Researcher: The target is large ribosomal subunit protein bL17 from the PVC group: MQHARKKFRVGRTSSHNRCMLANMLKSLIHNERIETTLPKAKELRRHADKMITLAKKNTLAARRLAVGRLMVRYNTLTSKEARQVKAGDLSAYNVDRRVIGKLFDVLATRFSSRNGGYTRILKLQNRVGDNAQKCIIEFLA

The starting antibody Fv, numbered sequentially along each chain, is: VH: EVQLVESGGGLVQPGGSLRLSCAASGFTDDYQLYHWVRQAPGKGLEWVAYILANYGVTYYADSVKGRFTISADTSKNTAYLQMNSLRAEDTAVYYCARPLLGYGFGGFAYWGQGTLVTVSS VL: DIQMTQSPSSLSASVGDRVTITCRASQSDFYSVAWYQQKPGKAPKLLIYSTDTLASGVPSRFSGSRSGTDFTLTISSLQPEDFATYYCQQRTVKSSTFGQGTKVEIK

Predicted complex (target, then binder):
């Protein structure tokens, strides 16, 4: 079965969805848990699992693909800031730099013995008058 | 002013035990990822083990698996290498090292001065 | 798993020479390599990570490159402080492997 490519040509809606997914993935990687709606959490789980599997490959191609999918932006460091980073003070890194580092340094290593299923979804009780099913998506321990 | 300081090296007989410590200071990351690397006299570098201390994840080189145990006390920013059933081939300078964070594949940017372990009758 | 074969084991060179050191990985899907300099009695110093990225404070005469499974460290114009032993390293998510080392000596 062919993809509906002409229906999903590069455009505002498709580009907007890609950016939104990237931002949610970065937030999930950075915080290890986020609050969202159940439909978004289910979609995000699939992509988060793929990101962990990608990071575990530990290849240059996997890194480049992860950078692209997360839409990572590298901030420029001054010479002073670069020395601070070398000394172990990462305060000069933007969130995007920290997310890529965490994905490959921490999460890939943390889940090295597991094959898939790196997240869980916890349903939250809705507040009075709130019809949206809210939940937390988080990385397993 | 990042610093790694190894201690606990010394002379021990074959079959004996020794515990090495690596005290870290000045690091602002919260993952506490430590590596041990050793170098036998006149020889090259050999990776030994690592710990991702906040998650209790450990890995060992085949040459030490079953004899060495890496651990950490995150409240003291200190990693340990417990070495049991020591052999003459374990004689080396033991370095504590930590990788350059930010890209996931940074080399070991931070090293201690090393501590000498001698296993000899 | 991955083995790194480093060559040559030693070389003699003069100040100003171009020096090339090679590491060969046993697998073609090798991610990247780090390069270290070590002087006697000292801990190794990181020179290059991610195959070709200079570490902070490392002079531009050092460069790294890759061709297939061959990784190369080049010193474009050897300086007196560059006489040392050089190691390559590959990391996986579970382990790390160093090359055997290359001693660069003054001619």
């Amino acid at each position: 079965m062919q993809h509906a490519r002409k229906k999903f040509r590069v455009g505002r809606t498709s580009s907007h969805n890609r950016c939104m997914l990237a931002n949610m993935l970065k937030s999930l990687i950075h915080n290890e848990r986020i609050e969202t709606t159940l439909p978004k959490a289910k979609e995000l789980r699939r992509h988060a699992d793929k990101m962990i599997t990608l990071a575990k490959k530990n290849t240059l191609a996997a890194r480049r693909l992860a950078v692209g999918r997360l839409m990572v932006r590298y901030n420029t460091l001054t010479s002073k800031e670069a020395r601070q980073v070398k000394a172990g003070d990462l305060s000069a890194y933007n969130v995007d730099r920290r997310v890529i580092g965490k994905l490959f340094d921490v999460l890939a290593t943390r889940f090295s013995s597991r094959n898939g299923g790196y997240t869980r979804i916890l349903k939250l009780q809705n507040r009075v008058g709130d019809n949206a099913q809210k939940c937390i998506i988080e990385f397993l321990a | 002013e990042v610093q790694l300081v190894e201690s606990g090296g010394g002379l021990v007989q074959p079959g004996g035990s020794l515990r090495l410590s690596c005290a870290a200071s000045g690091f602002t990351d919260d993952y506490q990822l430590y590596h041990w690397v050793r170098q036998a006299p006149g020889k090259g570098l050999e990776w030994v083990a690592y710990i991702l201390a906040n998650y209790g994840v450990t890995y060992y080189a085949d040459s030490v698996k079953g004899r060495f145990t890496i651990s950490a006390d995150t409240s003291k920013n200190t990693a340990y290498l417990q070495m049991n059933s020591l052999r003459a081939e374990d004689t080396a300078v033991y370095y504590c090292a930590r990788p350059l964070l930010g890209y996931g594949f940074g080399g070991f940017a931070y090293w201690g001065q090393g501590t000498l372990v001698t296993v000899s009758s | 798993d991955i083995q790194m074969t480093q060559s040559p084991s030693s070389l003699s060179a003069s100040v100003g020479d171009r020096v090339t050191i090679t590491c060969r990985a046993s697998q073609s899907d090798f991610y990247s390599v780090a390069w270290y300099q070590q002087k006697p009695g000292k801990a190794p110093k990181l020179l290059i990570y991610s195959t070709d990225t200079l570490a902070s404070g490392v002079p531009s005469r050092f460069s790294g490159s890759r061709s297939g499974t061959d990784f190369t460290l080049t010193i474009s114009s050897l300086q007196p402080e560059d006489f040392a032993t050089y190691y390559c390293q590959q990391r996986t998510v579970k382990s790390s492997t160093f090359g055997q080392g290359t001693k660069v000596e003054i001619k």

Modeller: Every structure and outcome here is a computational prediction, and none comes from an assay.

Researcher: What does heavy-chain Y55N do in the first trial?

Modeller: It ranks lower than the starting design, which remains the reference. This CDR-H2 tyrosine hydrogen-bonds to target E32 and lies against V106 and R110. Asparagine may be too short to do both, but the variant has no reliable pose.

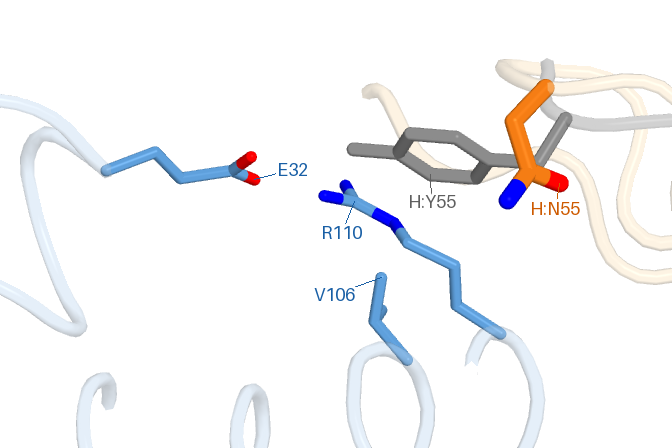
Heavy-chain Y55N near target E32, V106 and R110, with the old side chain gray, the new one orange and target residues blue. Here and below, any dashes link polar atoms that lie close in one sampled model; some don't hold up in repeat predictions, and the text doesn't count them.

Researcher: And heavy-chain Y50W+G104R with light-chain Y31T?

Modeller: Predicted affinity decreases. In the reference, heavy-chain Y50 contacts target T109, the heavy-chain G104 backbone bonds to target D105, and light-chain Y31 meets target N58. The new pose is uncertain, and no single replacement can be blamed.

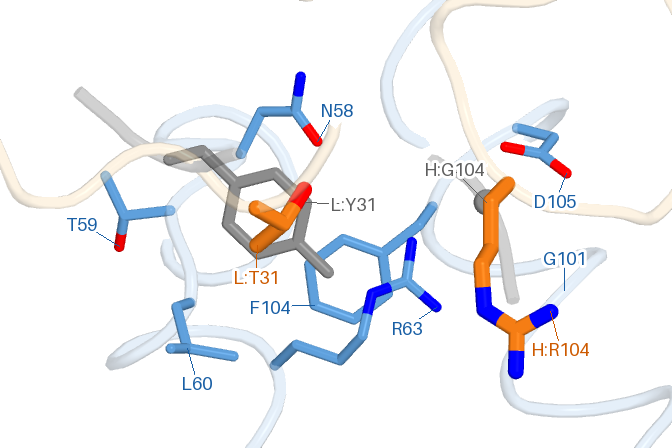
Heavy-chain G104R and light-chain Y31T near target N58, R63 and D105.

Researcher: What about heavy-chain T28H+V57D+G104D?

Modeller: It ranks far lower, without a dependable pose. Originally T28 touches target D89 and bonds to the L90 backbone, while V57 rests on target R110. Aspartate at 104 might be repelled by target D105, though the arginine variant also fell, so limited room is another possibility.

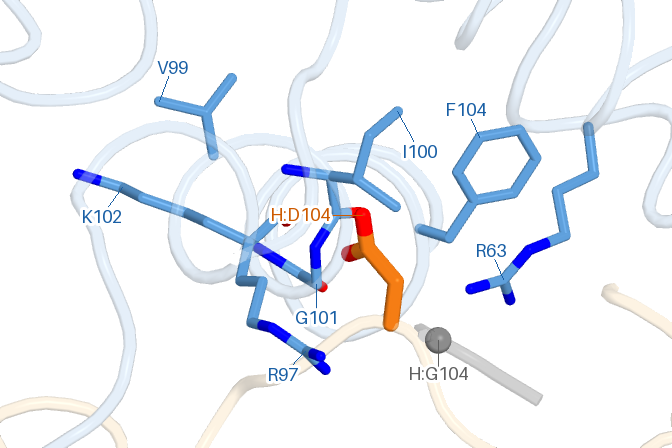
Heavy-chain G104D, laid onto the reference pose, near target R63, G101 and F104.

Researcher: How does heavy-chain Y59T with light-chain F30I fare?

Modeller: Predicted affinity increases greatly, making this the reference. Threonine gives up the tyrosine's hydrogen bonds to target S112 and S113, and isoleucine only grazes target N58, where phenylalanine had no stable contact. The gain may lie elsewhere: the heavy-chain Y103 backbone now bonds to target D105, heavy-chain F105 reaches target K57, and light-chain D29 meets target T59.

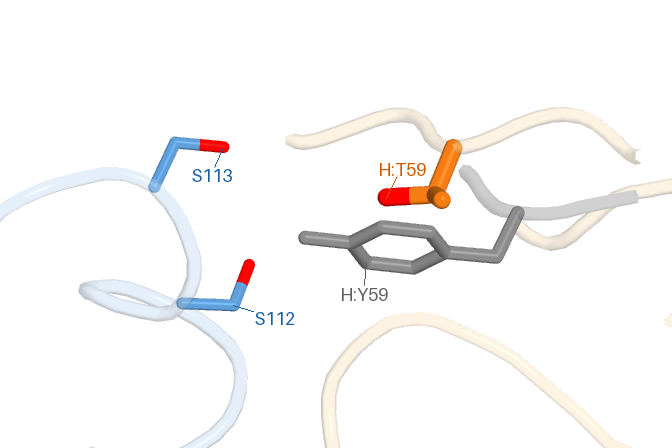
Heavy-chain Y59T beside target S112 and S113.

Researcher: What does light-chain Q90L do?

Modeller: It ranks higher and becomes the reference. Both side chains only brush target N58, so the effect seems indirect, perhaps through loop positioning. The heavy-chain F105 backbone gains a bond to target D105, and light-chain D29 moves from target T59 to pair backbones with L60.

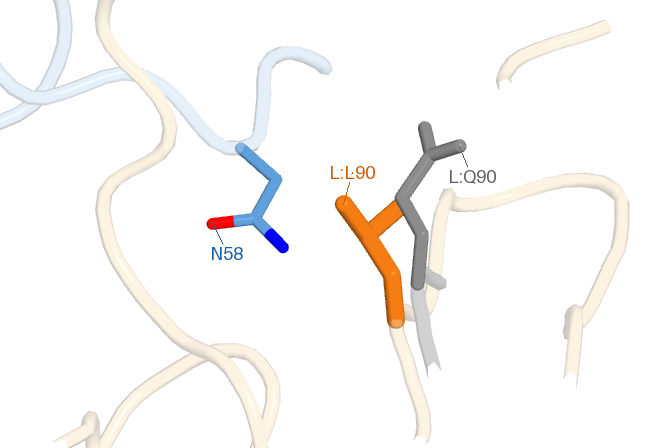
Light-chain Q90L beside target N58.

Researcher: And light-chain I30L+S32P+L90T?

Modeller: The combination is predicted to be deleterious. L30 and P32 gain contact with target L60, but the S32 backbone bond to target N58 disappears, plausibly because proline has no amide hydrogen. T90 makes no lasting contact, and light-chain D29 loses its backbone pairing.

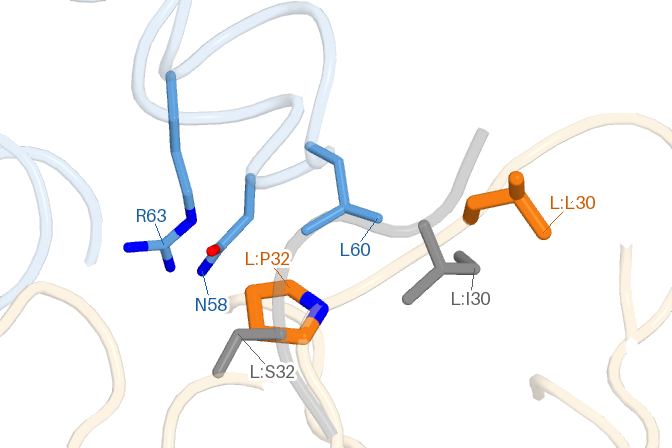
Light-chain I30L+S32P near target N58, L60 and R63, with the old binder laid onto the new pose.

Researcher: What happens with heavy-chain Y55W+L100K+G104T?

Modeller: It is much less likely to bind, by the model, and no trustworthy pose emerges. In the reference, Y55 bonds to target R110, while L100 skims target D105 and G104 bonds to it. Every variant replacing G104 has ranked lower, though always with other replacements present.

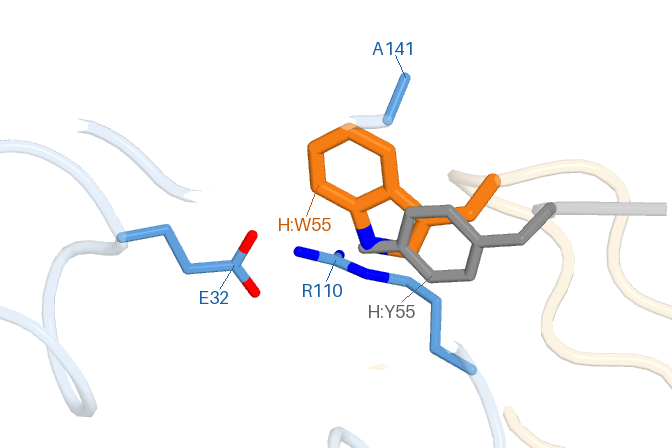
Heavy-chain Y55W near target E32 and R110.

Researcher: How about heavy-chain L100I with light-chain S32G?

Modeller: Predicted affinity decreases sharply. Isoleucine loses a faint contact with target D105, and glycine loses the backbone bond to target N58. Neighbouring light-chain Y31 also stops pairing with N58, suggesting that glycine's flexibility loosens CDR-L1, although the isoleucine may contribute.

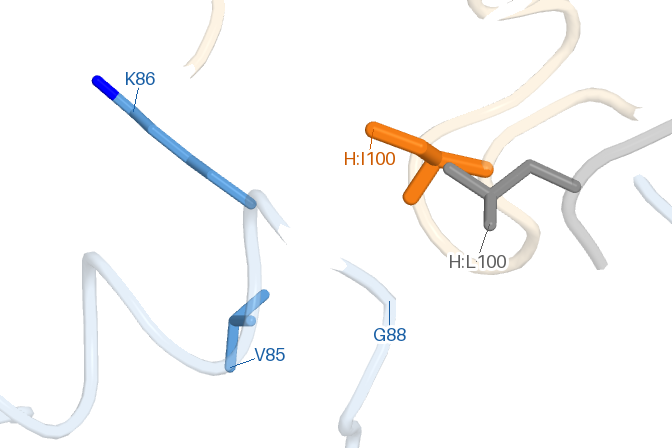
Heavy-chain L100I near target V85, K86 and G88.

Researcher: And heavy-chain F105W with light-chain D29A?

Modeller: It ranks far lower. The pose shifts, and tryptophan bonds to target N58 and spreads across T59, R63 and F104, without phenylalanine's backbone bond to D105. Alanine loses the hold that light-chain D29 had on target L60 and A61.

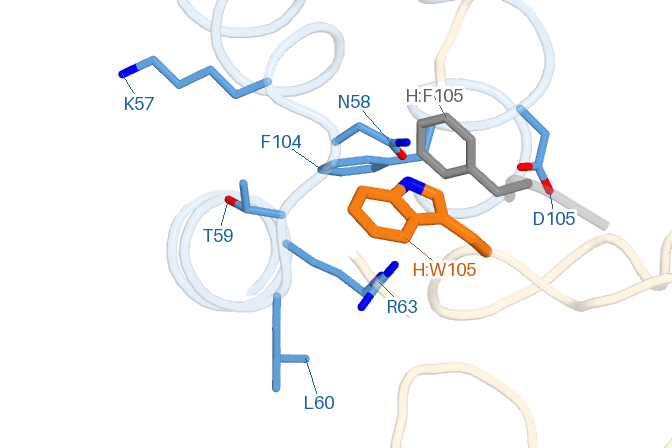
Heavy-chain F105W among target N58, R63, F104 and D105.

Researcher: What does light-chain D29A do alone?

Modeller: It is predicted to be strongly deleterious, so the previous drop need not reflect tryptophan. Alanine cannot supply aspartate's side-chain bond to the target A61 backbone. Heavy-chain Y103 also loses target L90 and D105, suggesting that the aspartate helps seat the whole antibody.

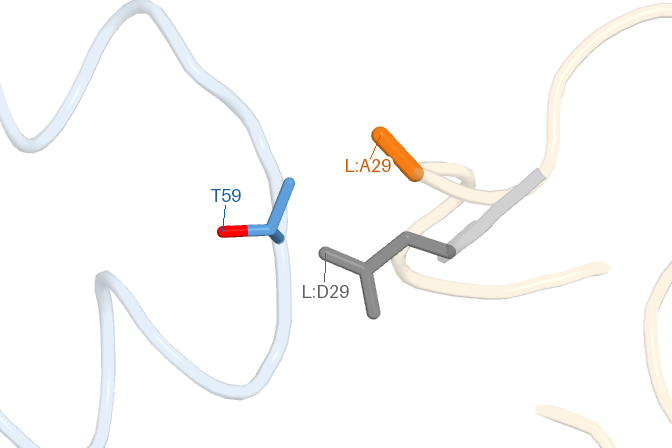
Light-chain D29A near target T59, with the old binder laid onto the new pose.

Researcher: What about light-chain D29I+Y31V+V93I?

Modeller: Predicted affinity decreases steeply. The pose moves, and positions 29 and 31 both disengage. Y31 had paired with the target N58 backbone and covered T59, L60 and R63, a span probably beyond valine. In CDR-L3, I93 keeps target A108 and S112 but loses K56.

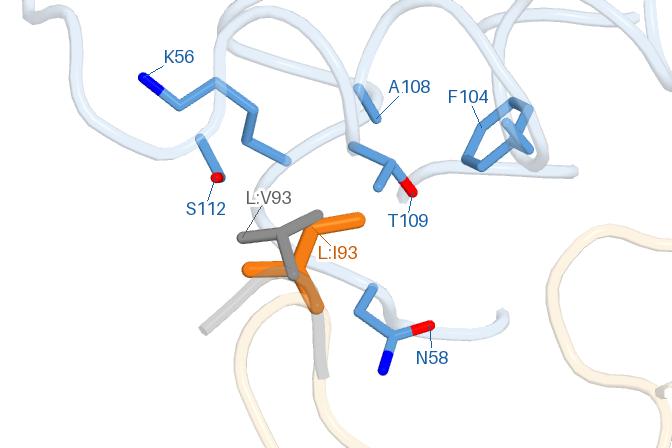
Light-chain V93I near target K56, A108 and S112.

Researcher: And heavy-chain Y55D+F105L?

Modeller: It ranks far lower. Aspartate forms a salt bridge with target R110, but leucine retains only target N58, losing K57 and the backbone bond to D105. Charge pairing apparently cannot offset giving up both rings.

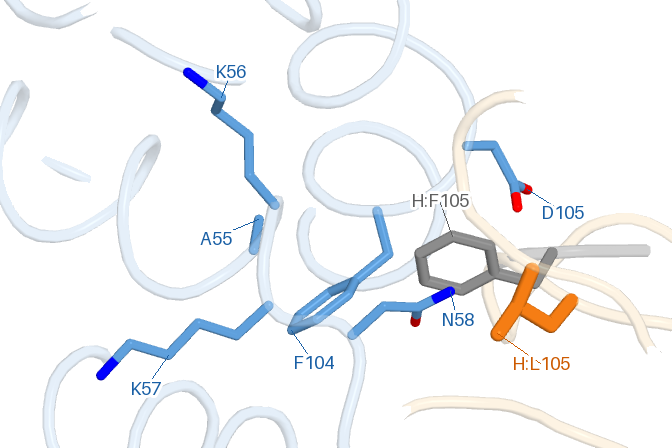
Heavy-chain F105L near target K57, N58 and D105.

Researcher: How does heavy-chain D29E+P99I+F105W fare?

Modeller: It is more likely to bind, by the model, and becomes the reference. Tryptophan lies against target N58 and F104 and keeps the backbone bond to D105. I99 grazes target D105, which proline did not, and heavy-chain 29 has no stable contact either way. Heavy-chain Y31 gains bonds to target E32 and K102, while light-chain D29 trades target L60 and A61 for T59. The larger ring may fit better, but its contribution is not isolated.

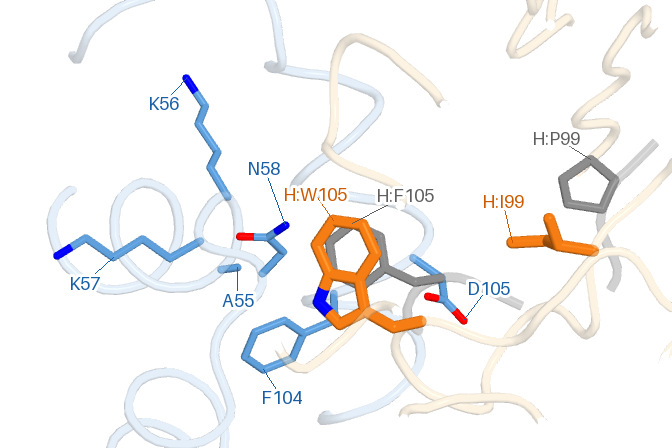
Heavy-chain P99I+F105W near target N58, F104 and D105.

Researcher: And heavy-chain W105F+G106S with light-chain D29I?

Modeller: The set is predicted to be highly deleterious. Phenylalanine and serine leave little contact with target D105, the ring no longer rests on target N58 or F104, and isoleucine loses target T59. Light-chain D29I may account for much of this, since every variant lacking that aspartate falls sharply.

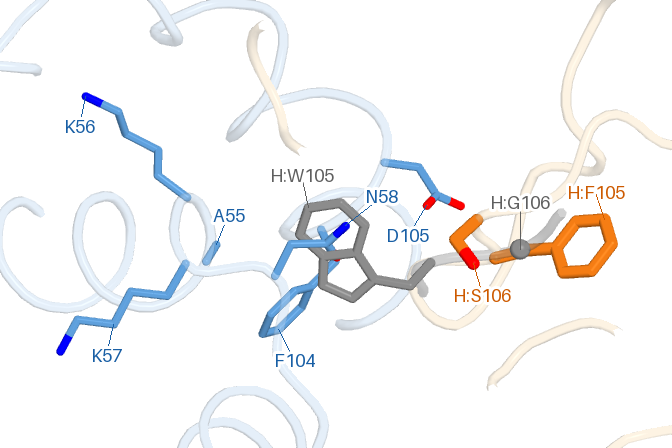
Heavy-chain W105F+G106S near target N58, F104 and D105.

Researcher: Which design ranks highest overall?

Modeller: The one carrying heavy-chain D29E+Y59T+P99I+F105W and light-chain F30I+Q90L. It ranks far higher than the start, with a confidently predicted interface: VH: EVQLVESGGGLVQPGGSLRLSCAASGFTEDYQLYHWVRQAPGKGLEWVAYILANYGVTTYADSVKGRFTISADTSKNTAYLQMNSLRAEDTAVYYCARILLGYGWGGFAYWGQGTLVTVSS VL: DIQMTQSPSSLSASVGDRVTITCRASQSDIYSVAWYQQKPGKAPKLLIYSTDTLASGVPSRFSGSRSGTDFTLTISSLQPEDFATYYCQLRTVKSSTFGQGTKVEIK

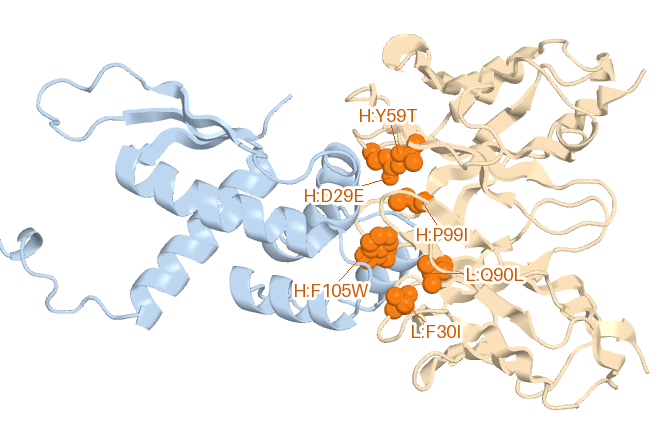
The final complex, with the target pale blue, the binder pale orange and side chains differing from the start as orange spheres.

Researcher: What does this target want from a binder?

Modeller: The predictions favor backbone hydrogen bonds from CDR-H3 to target D105, with glycine at heavy-chain 104 and a large aromatic at 105 against target N58 and F104. They favor tyrosine at heavy-chain 55, by target E32 and R110. Along target N58 to L60, they favor light-chain D29, Y31 and S32, supported by leucine at light-chain 90.

They disfavor shortening heavy-chain 55 to asparagine or swapping light-chain D29 for a nonpolar residue, both tested alone. Less certainly, they argue against any side chain at heavy-chain 104, leucine at heavy-chain 105, and proline or glycine at light-chain 32.